Nanobody designs against a DnaA C-terminal domain-containing protein

The binder covers a largely helical surface of a chromosomal replication initiator DnaA C-terminal domain-containing protein, where histidines and aromatic side chains sit among charged ones. Every structure and every effect on binding described here comes from computer prediction, not measurement.

Target: MQHKPRPRPDANDHVIAFRVHQLRTLGHLTPTDYVRLRSLELRIPSKIMLGPSRRQDITGHRRRIMWELREQRRMSLPAIARVFSRDHKTVFYALRKIEMENAQ

Starting nanobody: QVQLVESGGGLVQAGGSLRLSCAASGSSISRYSSGWYRQAPGKQRELVAAINIFGIIGYADSVKGRFTLSRDNAKNTVYLQMNSLKPEDTAVYYCNVVYIRDYWGQGTQVTVSS

This is the structural model for those sequences.
């Protein structure tokens, strides 16, 4: 299961690409809906993205999405933490990690 | 800061073709979902075509089979090839890119005469 390669694009993926672009441009999404949208793009179930999984591939994407919420919406660390049911220190270190990666 | 400049619009007879270009500067377009919108007088702006960061392209039903989006990462440019143009395609066409923030071009007028 965990070794399965990423599926090739299909007709549904083309519809999703169009719809996701449209929704990002509208700017009407709640923070939780934004996470669901990004999860759809990444082909990760939103329950997994919002949940407790510590798999390295999931945590990497989750940290990126936390950073996006901070940058796009100027959300406070506690507000972001509430979306993911985490404490704010977890979000702080996630954002710090992303910022270090961006500096490379 | 990303800057986008559209070109290629103009007046064309129904059945004709135009190729729109959207040249980006300030960042690589490969980092963004890129799209073409159009807005006709008195209508809401609508998405015509989009390409995501994975290179997957989607189209509005009204343009499928007639319009082709492409992206040239080396030239940092997104294109919209418009064939079999109809008077209802008359609009200002805008490109945008989106990730954290939206960046928009100034728009280019396309007028299709009958």
């Amino acid at each position: 299961m965990q070794h399965k390669p990423r599926p090739r694009p299909d007709a549904n993926d083309h519809v999703i690409a169009f719809r996701v672009h449209q929704l990002r441009t509208l700017g009407h999404l709640t923070p939780t809906d934004y996470v669901r949208l990004r999860s759809l793009e990444l082909r990760i179930p939103s329950k997994i993205m919002l949940g407790p999984s510590r798999r390295q591939d999931i945590t990497g994407h989750r940290r990126r999405i936390m950073w996006e919420l901070r940058e796009q919406r100027r959300m406070s660390l506690p507000a972001i933490a509430r979306v993911f049911s985490r404490d704010h220190k977890t979000v702080f270190y996630a954002l710090r990690k992303i910022e270090m990666e961006n500096a490379q | 800061q990303v800057q986008l400049v559209e070109s290629g619009g103009g007046l064309v007879q129904a059945g004709g073709s135009l190729r729109l270009s959207c040249a980006a500067s300030g960042s690589s377009i490969s980092r963004y979902s890129s799209g073409w919108y159009r807005q006709a007088p008195g209508k809401q702006r609508e998405l015509v075509a989009a390409i995501n960061i994975f290179g997957i392209i989607g189209y509005a039903d009204s343009v499928k089979g007639r319009f082709t989006l492409s992206r040239d990462n080396a030239k940092n440019t997104v294109y919209l090839q418009m064939n079999s143009l109809k008077p209802e395609d008359t609009a200002v066409y805008y490109c945008n890119v989106v990730y954290i923030r939206d960046y928009w071009g100034q728009g280019t007028q396309v007028t299709v005469s009958s």

Numbering runs sequentially along each chain, with no antibody scheme. At the start, the binder's CDR2 lies over target Asp13, His14 and Ala17, its framework covers target Phe18, His21, Gln22 and Thr25, and its CDR3 reaches target Arg24 and the stretch from Trp67 to Gln72. Each design is built on and compared with the parent sequence, the best so far. All swaps are in the binder.

Our model estimates that design 1, with A50T, I56H and I100T, sharply diminishes binding. In the parent sequence, binder Ala50 rests against target His21, binder Ile56 against target Pro9, Asp13, His14 and Ala17, and binder Ile100 against target Trp67, Glu68, Glu71 and Gln72. The variant has no reliable pose, perhaps because three packing side chains become more polar at once.

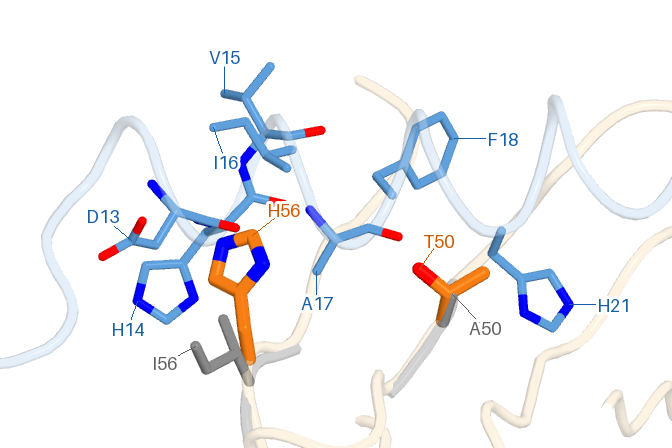
I56H and A50T on the parent's pose near target His14, Ala17 and His21, with old side chains gray, new ones orange and target residues blue. The close-ups each come from a single predicted structure, whose polar contacts are dashed; some don't hold up in repeat predictions, and the text doesn't count them.

If S34A, Y59D and V98S are introduced (design 2), the predicted verdict is improvement. Binder positions 34 and 59 only graze target His21 and Phe18, before and after. The smaller Ser98 in CDR3 keeps the valine's contact with target Arg24 but leaves His21, and binder Asn96 loses its hydrogen bond to target Thr25. These contacts do not explain the gain. All three swaps carry forward.

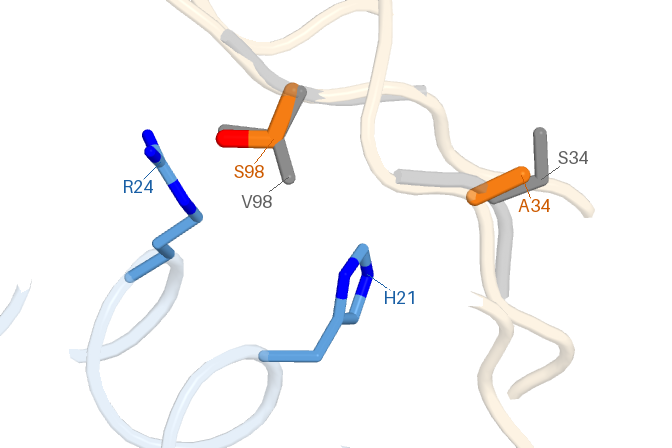
V98S and S34A beside target His21 and Arg24.

Predicted affinity after I56L, G58S and S98P (design 3) is greatly reduced, and no dependable pose emerges. Binder Gly58 lies at the edge of target His14, Ala17 and Phe18, where a side chain may not fit. Leucine changes the branching at 56, and proline constrains the CDR3 backbone beside target Arg24.

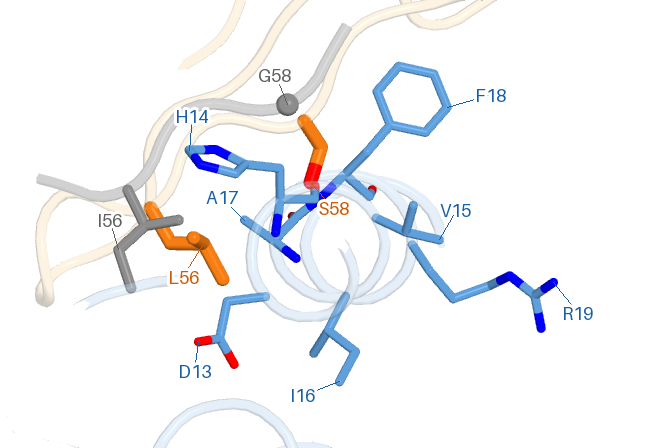
I56L and G58S on the parent's pose near target His14, Ala17 and Phe18.

Design 4, carrying S33Y, F54L and D59E, is a predicted improvement on the parent sequence. In CDR1, binder Ser33 hydrogen bonds to target His21, whereas Tyr33 packs against target Arg24 and Glu41 and hydrogen bonds to Glu41. A ring tipped with a hydroxyl suits these long charged side chains, though its share of the gain is not isolated. Binder residue 54 moves from target Leu42 to Arg6, and 59 stays peripheral. Binder Ser98 and the Tyr99 backbone gain hydrogen bonds to target Arg24 and Gln72 respectively, while binder Trp104 leaves target Thr25. This becomes the parent sequence.

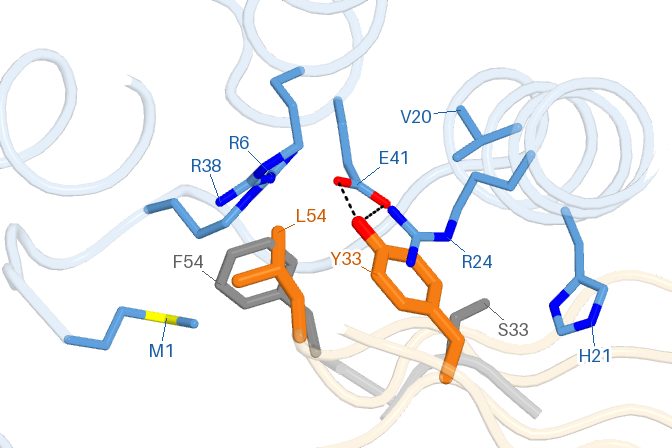
S33Y and F54L with target Arg6, His21, Arg24 and Glu41.

Looking at Y33I, A50V and L54A (design 5), the computed verdict is strongly unfavorable, with no trustworthy pose. Binder Ile33 cannot offer a hydroxyl to target Glu41, binder Val50 may crowd target His21, and binder Ala54 has less reach toward target Arg6.

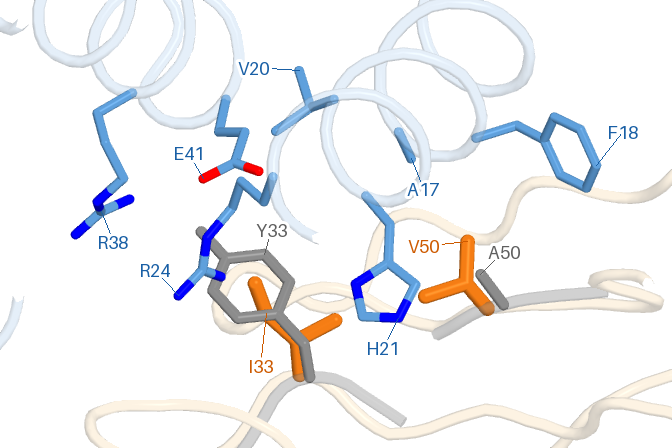
Y33I and A50V near target His21, Arg24 and Glu41.

The sequence containing G35R, N52V and Y99D (design 6) is predicted to bind far more loosely, and the model cannot place it confidently. Binder Tyr99 normally packs against target Trp67 and Glu68 and hydrogen bonds to Glu68, which an aspartate would probably repel. Binder Arg35 also adds bulk near target His21, and binder Val52 replaces a polar side chain lying on target Ala17.

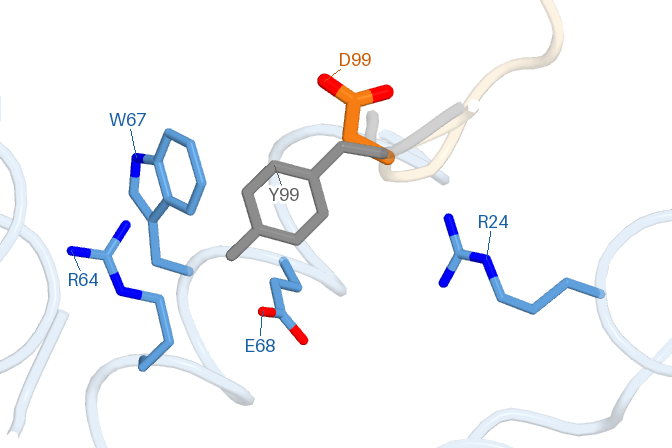
Y99D on the parent's pose near target Trp67 and Glu68.

We estimate that G58L, E59V and I100N (design 7) greatly weaken binding. The pose is uncertain. Asparagine is a polar substitute for binder Ile100 against target Trp67, Glu71 and Gln72, and leucine may be too large at binder position 58. The replaced Glu59 only brushes target Phe18.

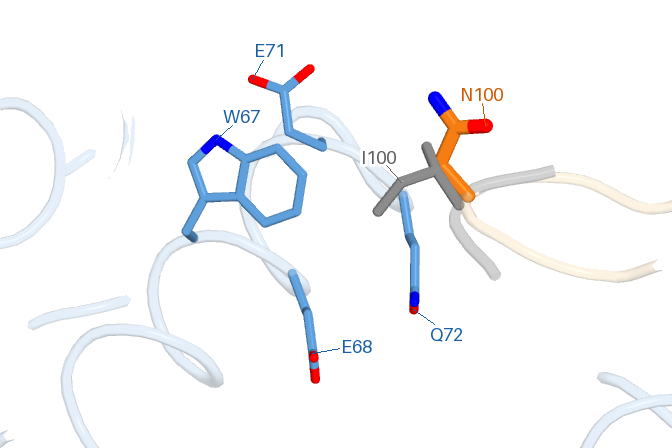
I100N on the parent's pose near target Trp67, Glu71 and Gln72.

With Y33W, I56H and Y99H (design 8), the expected result is severe impairment. Binder Trp33 keeps the hydrogen bond to target Glu41 and spreads onto target Val20, Leu29, Tyr34, Leu37 and Arg38, but the pose shifts. Binder His56 hydrogen bonds to target Asp13 while giving up Pro9, His14 and Ala17, and binder His99 leaves target Trp67 and Glu68 for Gln72. Broader contact at one position apparently does not offset the losses elsewhere.

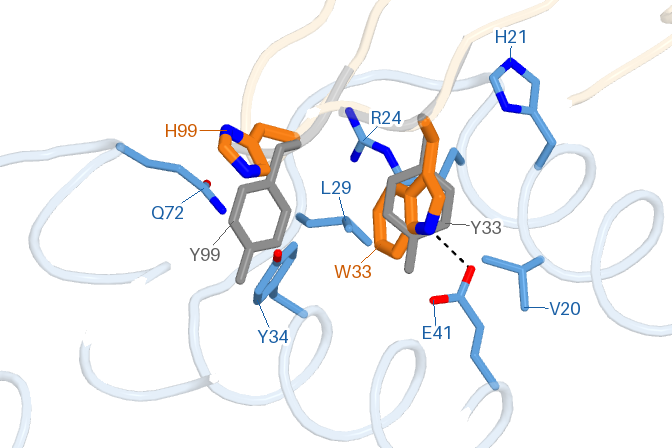
Y33W and Y99H near target Arg24, Glu41 and Gln72, with the old binder laid onto the new pose.

Modelled affinity after Y33E, E59Y and S98V (design 9) is much reduced. Binder Glu33 forms salt bridges with target Arg24 and Arg38 but sits close to the like charge of Glu41, which may cancel the benefit. Binder Val98 cannot make the serine's hydrogen bond to target Arg24, and binder Tyr59 stays marginal. The pose shifts, and the binder's Tyr99 backbone also loses its bond to target Arg24.

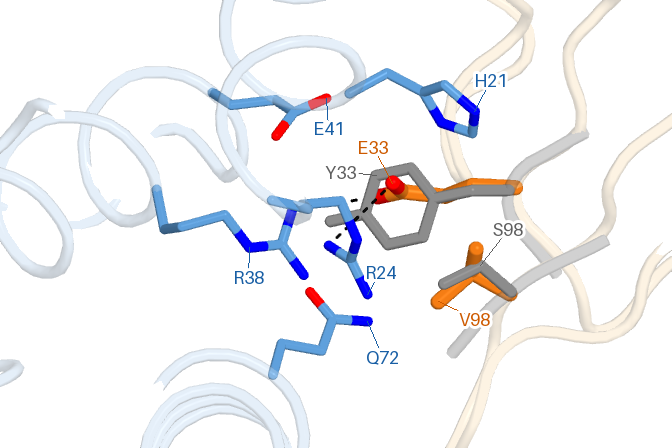
Y33E and S98V near target Arg24, Arg38 and Glu41, with the old binder laid onto the new pose.

Design 10, carrying Y33I, G58D and Y99T, is a large predicted regression and has no settled pose. It removes the binder tyrosines that hydrogen bond to target Glu41 and Glu68, and puts a charge where binder Gly58 skirts target Phe18.

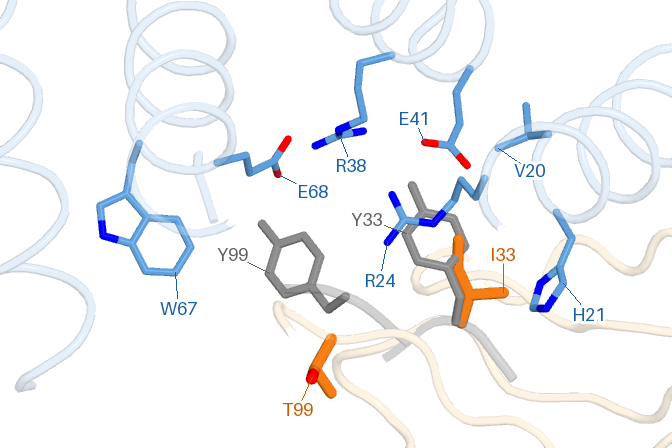
Y33I and Y99T on the parent's pose near target Arg24, Glu41, Trp67 and Glu68.

For Y33E, L54W and I56W (design 11), the computed verdict is very unfavorable. No reliable pose is found. The acid again replaces the binder's partner for target Glu41, and two tryptophans may overfill the space between CDR2 and target Arg6, Pro9 and Asp13.

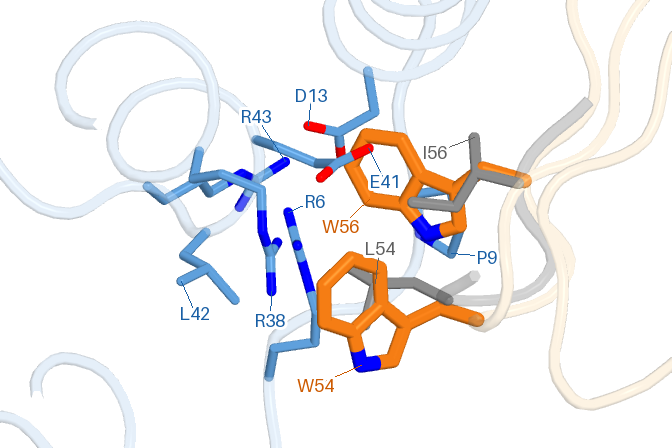
I56W and L54W on the parent's pose near target Arg6, Pro9 and Asp13.

The sequence containing I53V, I56L and G58D (design 12) is expected to bind much more loosely, again without a credible pose. Binder Ile53 hardly reaches target Arg38, so suspicion falls on positions 56 and 58, both facing target His14 and Ala17 and both also changed in design 3.

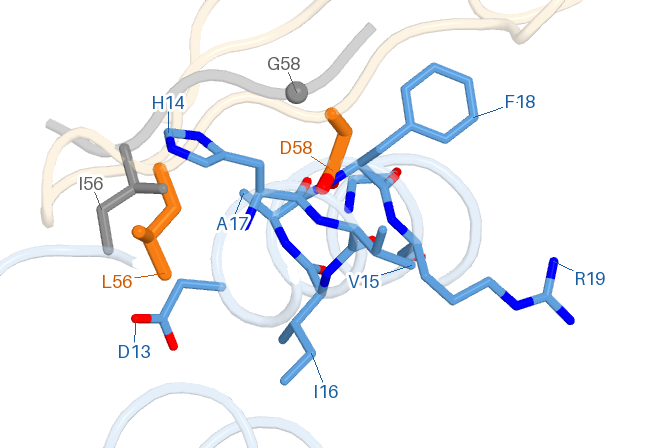
I56L and G58D on the parent's pose near target His14, Ala17 and Phe18.

Our model estimates that L54F, N96H and D102S (design 13) boost binding. The restored binder Phe54 leaves target Arg6 to lie against Glu41 and Leu42. Binder His96 keeps the asparagine's hydrogen bond to target His21 and adds packing against His21 and Thr25, plausibly because a ring offers more surface. Binder residue 102, once at the fringe of target Thr25, now makes no steady contact. Binder Ile100 and Trp104 regain target Glu68 and Thr25 respectively, though binder Ser98 loses its bond to target Arg24. All three swaps join the parent sequence.

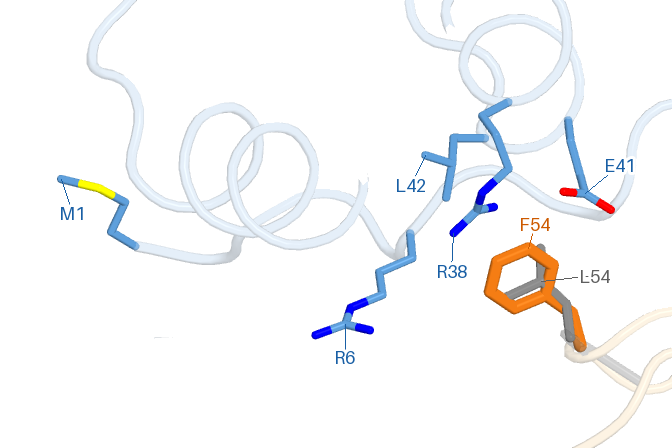
L54F with target Arg6, Glu41 and Leu42.

If A50H, I56D and I57T are introduced (design 14), major impairment is predicted, and the pose is unresolved. Binder His50 may crowd target His21, while binder Asp56 brings a negative charge toward target Asp13. The replaced Ile57 makes only glancing contact with target His14.

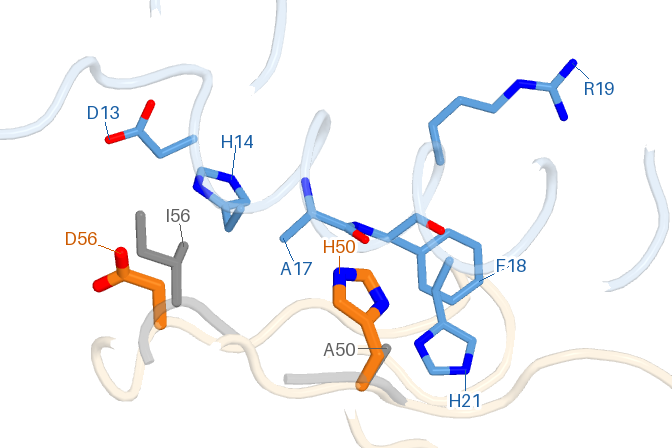
I56D and A50H on the parent's pose near target Asp13, Ala17 and His21.

Predicted affinity after I53M, F54Y and Y99F (design 15) falls steeply. Binder Met53 gains packing on target Arg38, and binder Tyr54 hydrogen bonds to Arg38 while leaving Glu41. Binder Phe99 keeps target Trp67 but loses Glu68 and the backbone bond to Gln72. The missing hydroxyl may matter more than the new contacts.

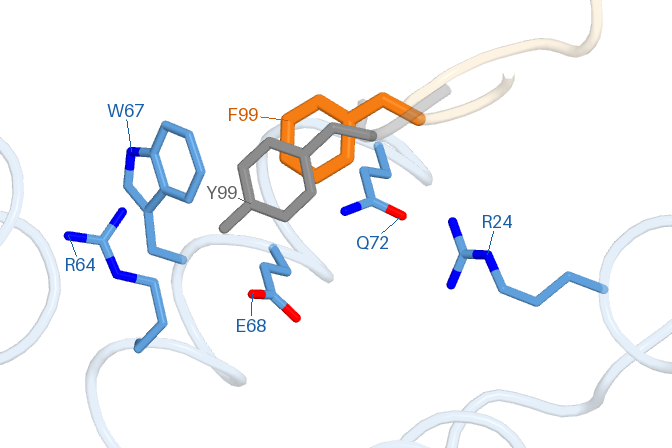
Y99F beside target Arg24, Trp67, Glu68 and Gln72.

Design 16, carrying F54Y, I56F and Y99F, is computed to be a large regression. Binder Tyr54 adds the bond to target Arg38 with its packing intact, but binder Phe56 trades target His14 and Ala17 for Pro9. Binder Phe99 keeps its backbone bonds and lies against target Glu68, yet cannot hydrogen bond to it and loses Trp67.

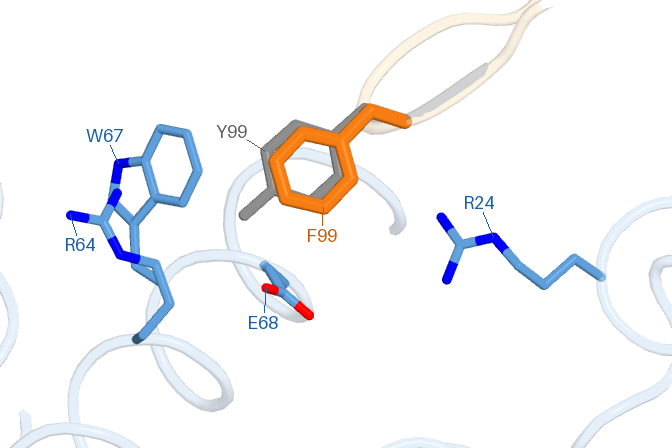
Y99F beside target Arg24, Trp67 and Glu68.

Looking at F54Y, G58E and Y99F (design 17), the modelled verdict is strongly unfavorable. No firm pose emerges, possibly because binder Glu58 does not fit beside target Ala17 and Phe18. F54Y and Y99F have appeared only together, so their effects cannot be separated.

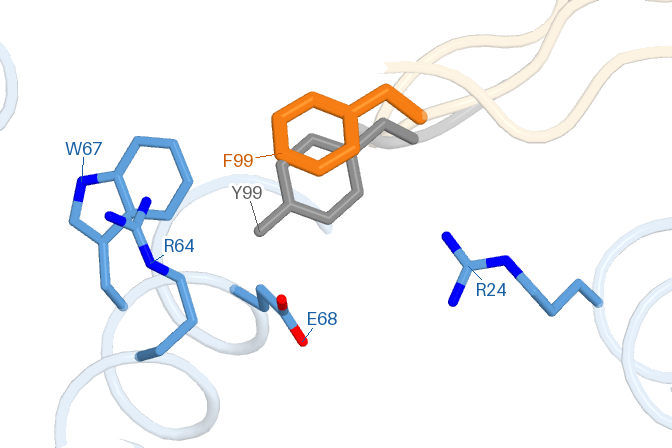
Y99F on the parent's pose near target Trp67 and Glu68.

The sequence containing Y33S, A34S and H96N (design 18) is predicted to bind far more loosely. All three swaps restore starting residues. Binder Ser33 returns to target His21, abandoning Arg24 and Glu41, and binder Asn96 keeps its bond to target His21 without the ring's packing. Binder position 34 stays peripheral, so the loss more likely reflects 33, 96 or both.

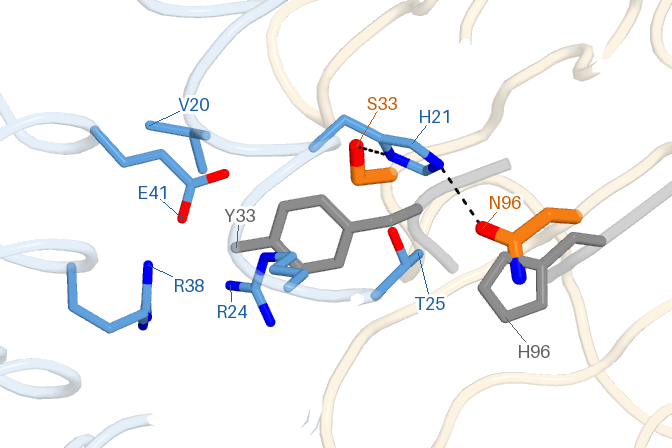
Y33S and H96N with target His21, Arg24, Thr25 and Glu41.

We estimate that F54L, E59Y and Y99I (design 19) greatly diminish binding. Binder Leu54 touches target Arg6 and Leu42 but not Glu41, and binder Tyr59 only skims target Phe18. Binder Ile99 retains target Trp67 alone, losing the tyrosine's hydrogen bonds, while binder His96 and Trp104 no longer pack against target Thr25.

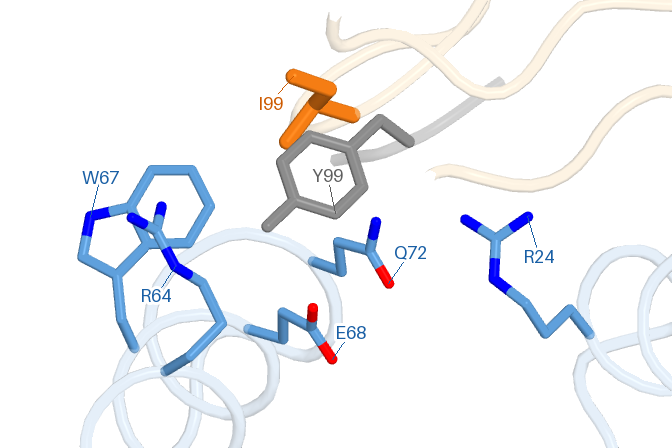
Y99I beside target Arg24, Trp67, Glu68 and Gln72.

The best overall is design 13, which has a confidently modelled interface and is predicted to bind far better than the start. It carries S33Y, S34A, Y59E, N96H, V98S and D102S.

Final nanobody: QVQLVESGGGLVQAGGSLRLSCAASGSSISRYYAGWYRQAPGKQRELVAAINIFGIIGEADSVKGRFTLSRDNAKNTVYLQMNSLKPEDTAVYYCHVSYIRSYWGQGTQVTVSS

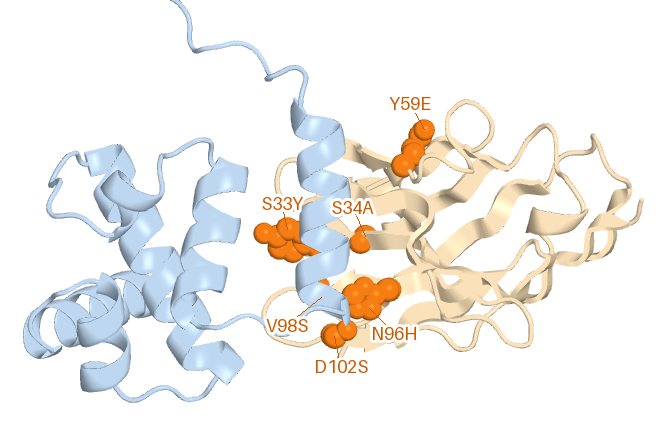
The final complex, with the target pale blue, the binder pale orange and side chains that differ from the start as orange spheres.

Because swaps always come in threes, preferences at single positions are inferences. The predictions favor a tyrosine at binder position 33, packing against target Arg24 and hydrogen bonding to Glu41, and another at 99, packing against target Trp67 and hydrogen bonding to Glu68. Around target His21 and Thr25, they favor binder His96 and a small Ala50, with the untouched framework residues Tyr37, Leu47, Ala60 and Trp104 covering this helix from Phe18 to Thr25. Hydrophobic packing completes the interface: binder Phe54 on target Glu41 and Leu42, binder Ile56 on target Asp13, His14 and Ala17, and binder Ile100 around target Trp67.

The predictions argue against enlarging binder Ala50 or Gly58, replacing Ile56 even with leucine, making Ile100 polar, and exchanging either key tyrosine. Acids at binder positions 33, 56 and 99 look especially unsuitable, since each would face an acid on the target.